# Minibinder substitutions against YlqD

The target is the YlqD protein from Sinobaca.

Target sequence: MNIIKKVTVKHVLTESLREKMLADFGKQKKKLQTEIEQLRFQLQKYKKSNGQSNQQAVDRLGQEAKKREDKNDKLDKQITRLKDLAVGTEISFGQVDQVKDVQVGDAWIGGSREEIIVKDQRVIEIRAVEAEDTNGMV

Starting binder: MKSREEIIEEFKERFDDLMDEYEELFDEKYEELEDAGDEDAAFHLMLNYRLFRSEAEEIADEFLEELA

All structures and outcomes here are predicted by a model, and none has been measured.

## The polar contacts of both helices

Round 1 introduces E24D/E31D/E57S into the starting design, and predicted binding improves. On binder helix 2, Glu57 pairs with target Lys27 but also sits near the like charge of target Asp24. Serine gives up the salt bridge and hydrogen-bonds to that aspartate. On helix 1, position 24 still has no steady partner, and Asp31 keeps the salt bridge to target Lys74. Relief of repulsion is a plausible cause, though no substitution is isolated. All three carry forward in the incumbent, the best design so far.

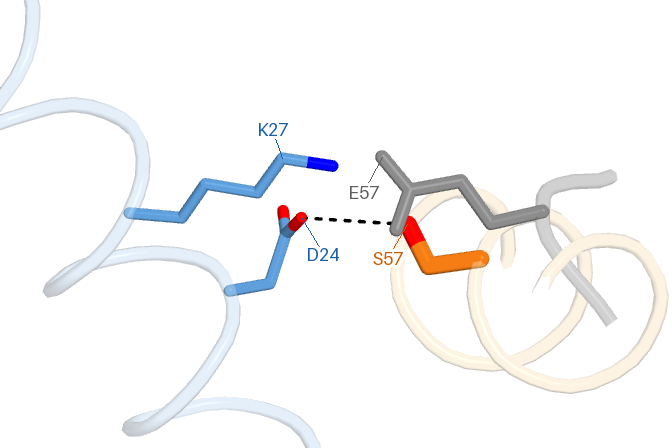
E57S beside target Asp24 and Lys27, with the old side chain gray, the new one orange and target residues blue. Only one of the repeated predictions is pictured each time, with dashes for its possible hydrogen bonds; the text counts only contacts that most of the models share.

Round 2 models E23F/Y30F/R50F, which appears to leave binding about where it was. Binder Glu23 trades a hydrogen bond to target Gln28 and a salt bridge to Lys71 for phenylalanine packing against Gln28 and Leu75. Binder Phe30 settles against target Lys74 and Gln78. Binder Phe50 lacks the arginine's hydrogen bonds to target Gln28 and Gln78 but lies against Asp24 and Phe25. New packing may offset the lost polar bonds. The incumbent stays.

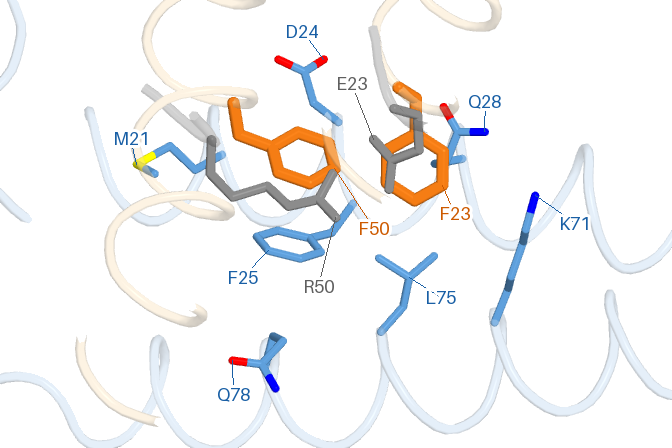
R50F and E23F among target Met21, Asp24, Phe25, Gln28, Lys71, Leu75 and Gln78.

In the D31S variant of round 3, predicted recognition of the target roughly equals the incumbent's. The helix 1 aspartate forms a salt bridge with target Lys74, whereas serine only grazes it. That charge pair seems dispensable, but serine brings no gain and is not kept.

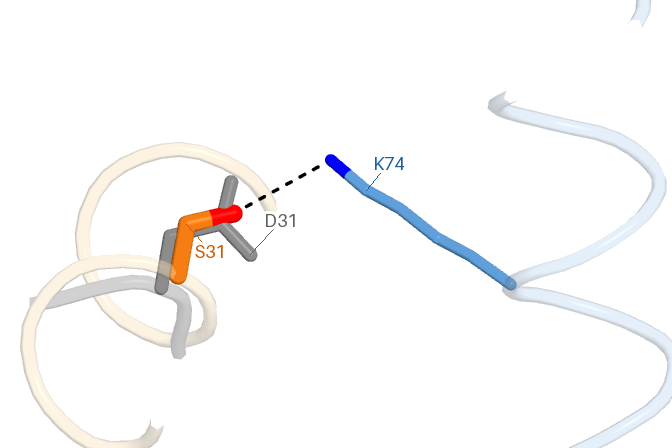
D31S beside target Lys74.

## Helix 2 and the surface from target Asp24 to Phe93

Next to the incumbent, round 4's F52Y variant is predicted to bind about equally well. Either ring rests against target Phe93, so the added hydroxyl seems to matter little. A new contact between binder His44 and target Ser92 brings no evident benefit, and the binder keeps Phe52.

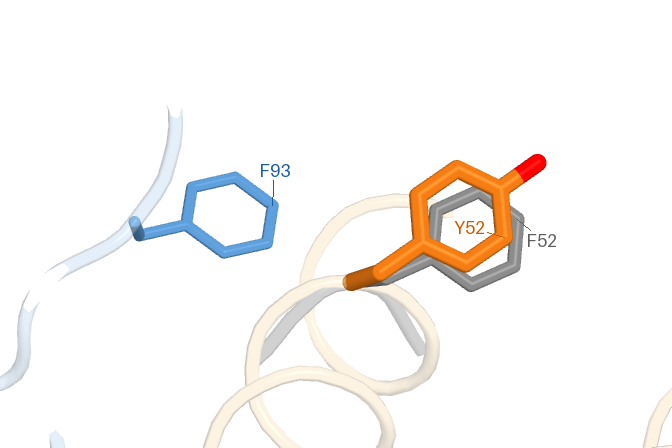
F52Y beside target Phe93.

Round 5's R50Y/L51M/R53E mutant looks like a large step backward in the prediction. Binder Tyr50 replaces the arginine's hydrogen bonds with packing against target Phe25, Gln28 and Leu75. Binder Met51 touches target Asp24 and Phe93, where leucine reaches His11, Leu17 and Phe93. Reversing the charge at binder position 53 swaps a salt bridge to target Asp24 for one to Lys31, and the binder shifts on the target. This round alone cannot apportion the damage, and the variant is dropped.

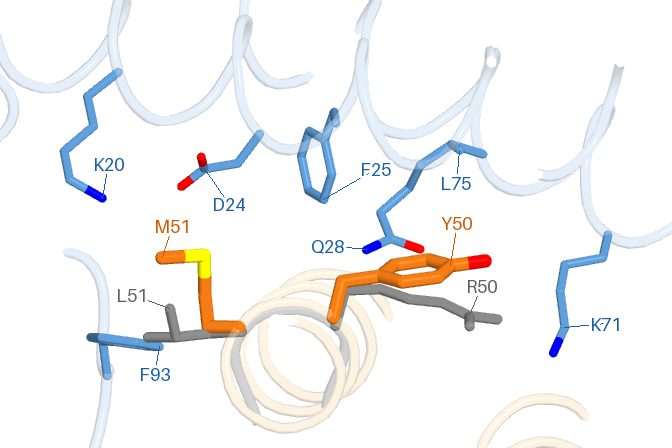
R50Y and L51M, with the old binder laid onto the new pose, among target Lys20, Asp24, Phe25, Gln28, Lys71, Leu75 and Phe93.

In round 6, it seems that R53Y, placed in the incumbent, is strongly unfavorable to modeled binding. Binder Arg53 lies along target Asp24 and Gln28 and forms a salt bridge with the aspartate. Tyrosine has no charge to offer and only brushes Gln28. As a single substitution, this points to the arginine's reach and positive charge as major supports of the interface. Arg53 stays.

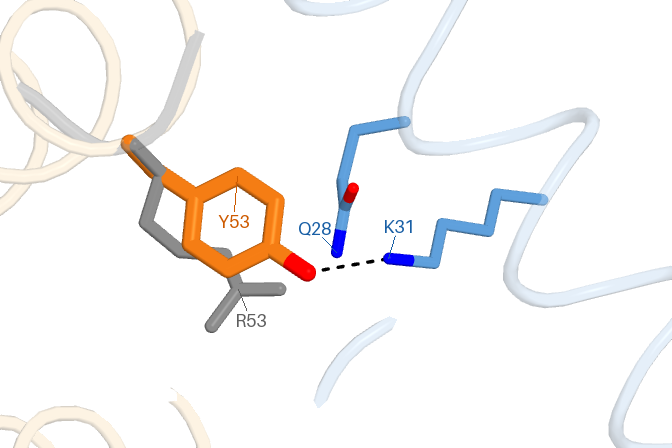
R53Y near target Gln28 and Lys31, with the old binder laid onto the new pose.

## Along the target from Lys71 to Leu85

When round 7 introduces D16E/F26V/F43L, predicted binding is essentially unchanged. On helix 1, Glu16 just reaches target Lys31, and the small Val26 loses the phenylalanine's contact with target Gln78. On helix 2, Leu43 covers target Arg81 and Leu85 as the ring does. Binder Arg50 also exchanges its hydrogen bond to target Gln78 for a salt bridge to target Asp24. Gains and losses may cancel, and the incumbent stands.

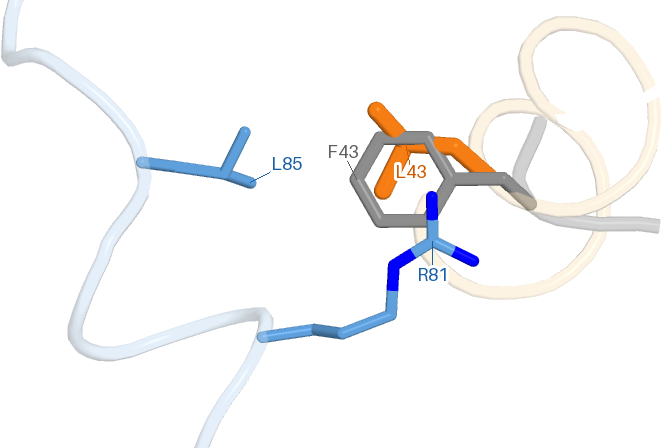
F43L beside target Arg81 and Leu85.

Round 8 models F26L, which appears to impair binding. Leucine loses the ring's contact with target Gln78, and binder Glu23 and Arg50 both lose their hydrogen bonds to target Gln28. The missing ring is an incomplete explanation, since valine is tolerated alongside other substitutions in round 7. The disturbance around Gln28 may account for the difference. The binder retains Phe26.

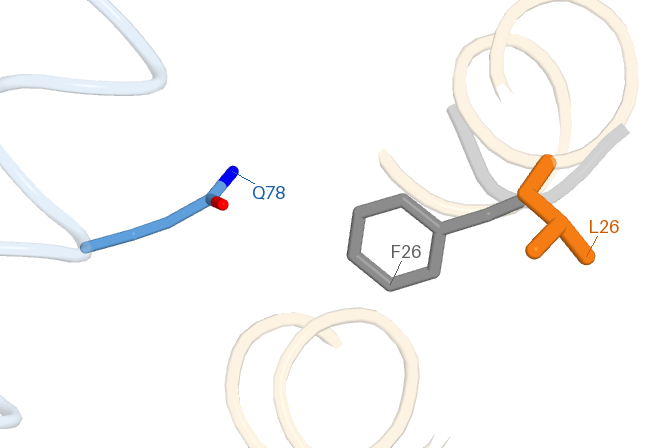
F26L beside target Gln78.

In round 9's F43P variant, computed recognition is about level with the incumbent's. Proline keeps the contact with target Arg81 but loses Leu85, while binder Glu34 and Met46 both gain contacts with that arginine. Proline often strains a helix, but this one sits early in helix 2, where it may be easier to accommodate. It is not carried forward.

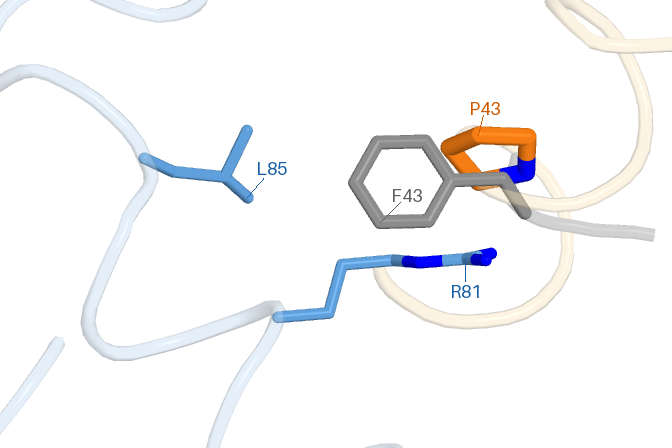
F43P beside target Arg81 and Leu85.

Compared with the incumbent, the E23Q variant of round 10 is expected to bind about as well. Glutamine preserves the hydrogen bond to target Gln28 but gives up the packing and salt bridge with Lys71. Binder Asp40 gains a salt bridge to target Arg81, which may compensate. The charge at position 23 looks optional, and the incumbent is unchanged.

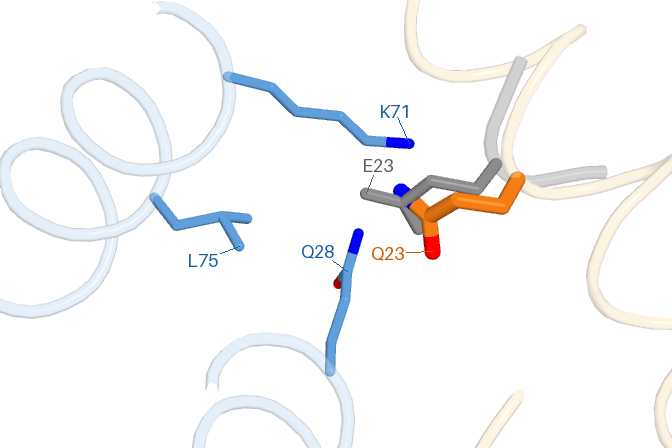
E23Q among target Gln28, Lys71 and Leu75.

Round 11's D27F/D31E/F43L mutant looks like a step backward in the model. Binder Phe27 spreads over target Lys71, Lys74 and Leu75, but the aspartate's salt bridge to Lys71 is gone, as is that of binder Glu23. Binder Glu31 still pairs with target Lys74, and binder Leu43 keeps the ring's partners. Since positions 31 and 43 tolerate change in other rounds, suspicion falls on D27F, though it is never tested alone. None of the three is kept.

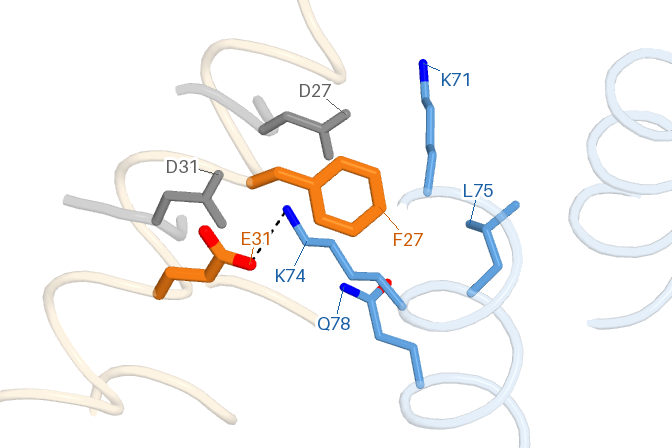
D27F and D31E among target Lys71, Lys74, Leu75 and Gln78.

## The middle of helix 2

In round 12, R50K/L51E/R53Q seems highly unfavorable to predicted binding. Binder Lys50 touches target Phe25 and Gln28 without the arginine's hydrogen bonds. Binder Glu51 leaves the largely nonpolar patch of target His11, Leu17 and Phe93 and only skims Gly94. Binder Gln53 finds no steady partner, so the salt bridge to target Asp24 disappears, and the binder sits differently. That loss echoes round 6, although any of the three could contribute. The incumbent holds.

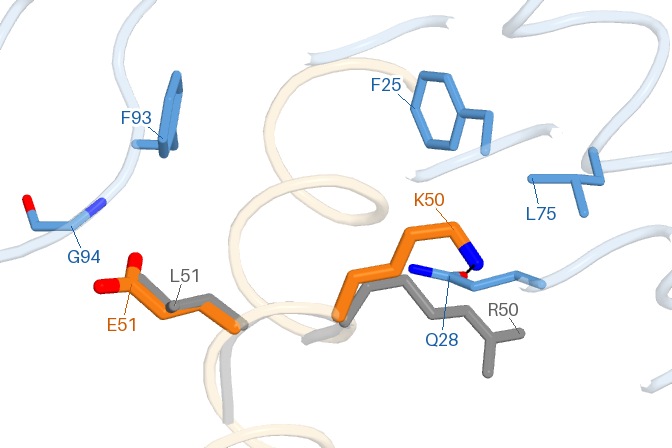
R50K and L51E, with the old binder laid onto the new pose, near target Phe25, Gln28, Leu75, Phe93 and Gly94.

When R50Y/R53Q/S57G enters the incumbent in round 13, modeled binding is greatly weakened. Binder Tyr50 again offers packing in place of hydrogen bonds, and binder Gln53 hardly reaches target Gln28. Glycine, a poor helix former, removes the serine's hydrogen bond, so target Asp24 loses its partners at both 53 and 57. The binder moves, and helix 1 loses contacts with target Gln28, Lys31 and Gln78. These polar residues of helix 2 may together hold the binder in register. The variant is set aside.

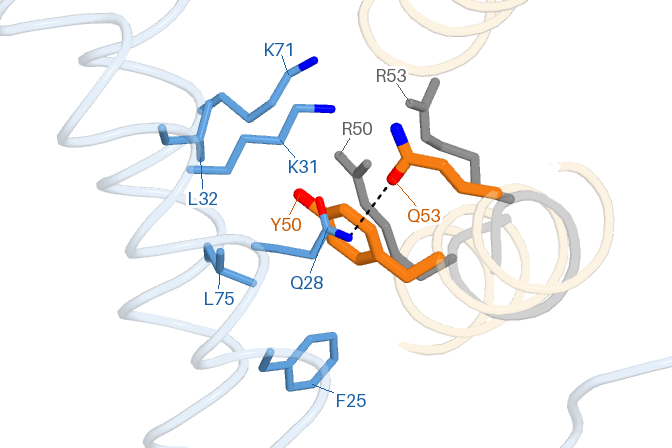
R50Y and R53Q, with the old binder laid onto the new pose, near target Phe25, Gln28, Lys31, Leu32, Lys71 and Leu75.

Round 14 models L51K, which appears to have little effect on binding. Lysine keeps the contact with target Phe93 but loses His11 and Leu17. The binder repositions, and its Asp20 and Asp24 find new salt bridges among target Lys67, Arg68 and Lys71. These may make up for the lost contacts, so the tie is weak evidence that the patch welcomes a charge. Lysine is not adopted.

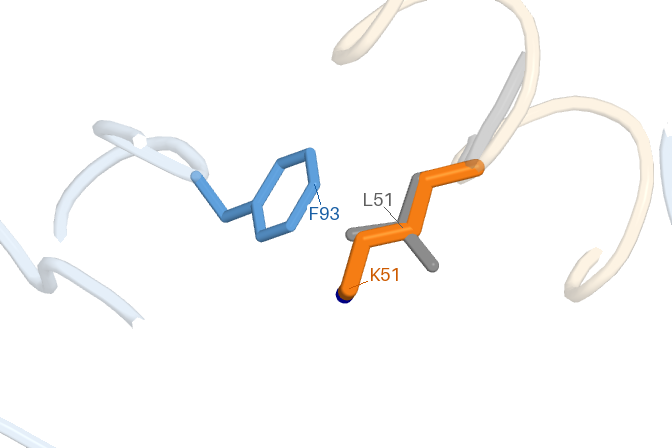
L51K beside target Phe93, with the old binder laid onto the new pose.

In the L51M variant of round 15, predicted recognition is improved over the incumbent. Methionine keeps target His11 and Phe93, gives up Leu17, and adds Met21 and Ile91. Its longer, flexible side chain probably fits this nonpolar patch better than branched leucine. The same substitution appears in round 5, which suggests that the loss there stems from its companions at 50 and 53. This variant becomes the incumbent.

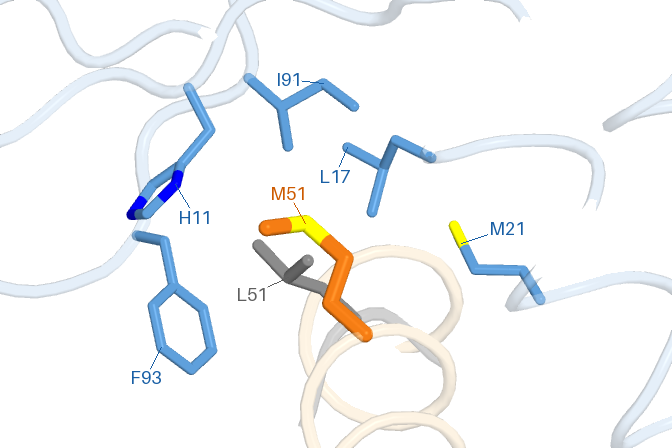
L51M among target His11, Leu17, Met21, Ile91 and Phe93.

Next to the new incumbent, round 16's Y49F variant is predicted to bind worse. Neither side chain makes steady contact with the target, so direct contacts do not explain the result. Elsewhere, contacts are reshuffled, with binder Phe26 leaving target Gln78 and binder Arg50 losing its hydrogen bond to target Gln28. The hydroxyl may matter indirectly, and Tyr49 stays.

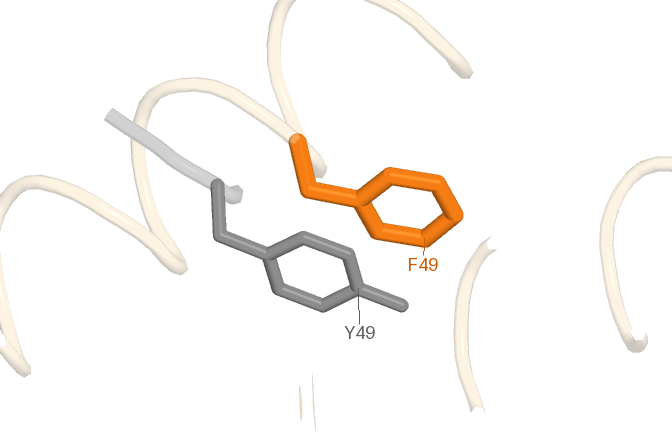
Y49F, with no target residue close enough to be drawn.

Round 17's R50Q mutant looks like a major setback in predicted binding. Glutamine keeps target Phe25 and the hydrogen bond to Gln28, and adds Met21, but no longer bonds to Gln78. Binder Phe26, Met51 and Arg53 each lose some packing too. The Gln78 bond alone is an unlikely cause, since rounds 2 and 7 lose it without penalty. A large side chain here may instead support the surrounding contacts. The binder keeps Arg50.

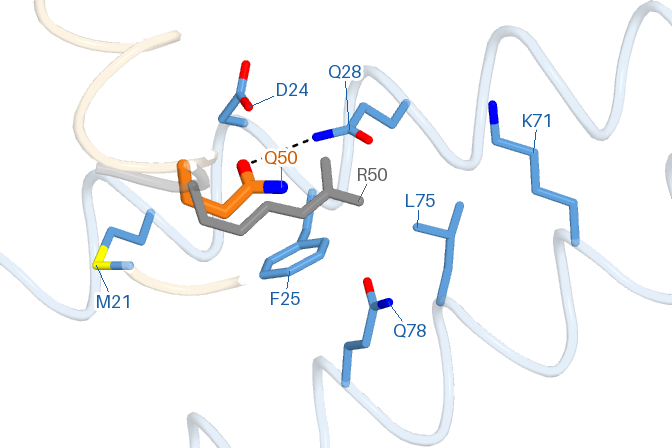
R50Q among target Met21, Asp24, Phe25, Gln28, Lys71, Leu75 and Gln78.

## The whole interface

The best design comes from round 15 and carries E24D/E31D/L51M/E57S. It is predicted to bind far better than the starting design, and its interface is modeled with confidence.

Final binder: MKSREEIIEEFKERFDDLMDEYEDLFDEKYDELEDAGDEDAAFHLMLNYRMFRSEASEIADEFLEELA

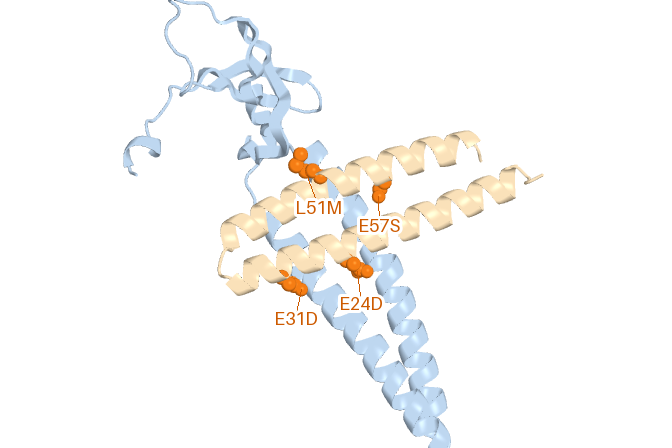
The final complex, with the target pale blue, the binder pale orange and side chains that differ from the start as orange spheres.

The predictions favor a binder anchored by the middle of helix 2. Position 53 does best with arginine facing target Asp24, and every variant that replaces it fares far worse. Position 50 also favors arginine, lying against target Phe25 and bonding to Gln28 and Gln78, despite the nearby positive charge of Lys71. Glutamine is costly there, and phenylalanine ties in the one combination tried. Position 51 favors flexible, nonpolar methionine against target His11, Met21, Ile91 and Phe93. At 57, a small hydrogen-bond donor appears preferable to an acid beside target Asp24, although that evidence comes from a combined substitution.

On helix 1, the predictions favor keeping Phe26 against target Gln78 and, more tentatively, an acid at 27 facing target Lys71. Binder positions 23, 31, 43 and 52 accept the single substitutions tried without clear gain or loss. The changes to avoid are replacing Arg53, shortening Arg50 to glutamine, putting leucine at 26, and removing the hydroxyl of Tyr49, even though that residue has no steady contact with the target.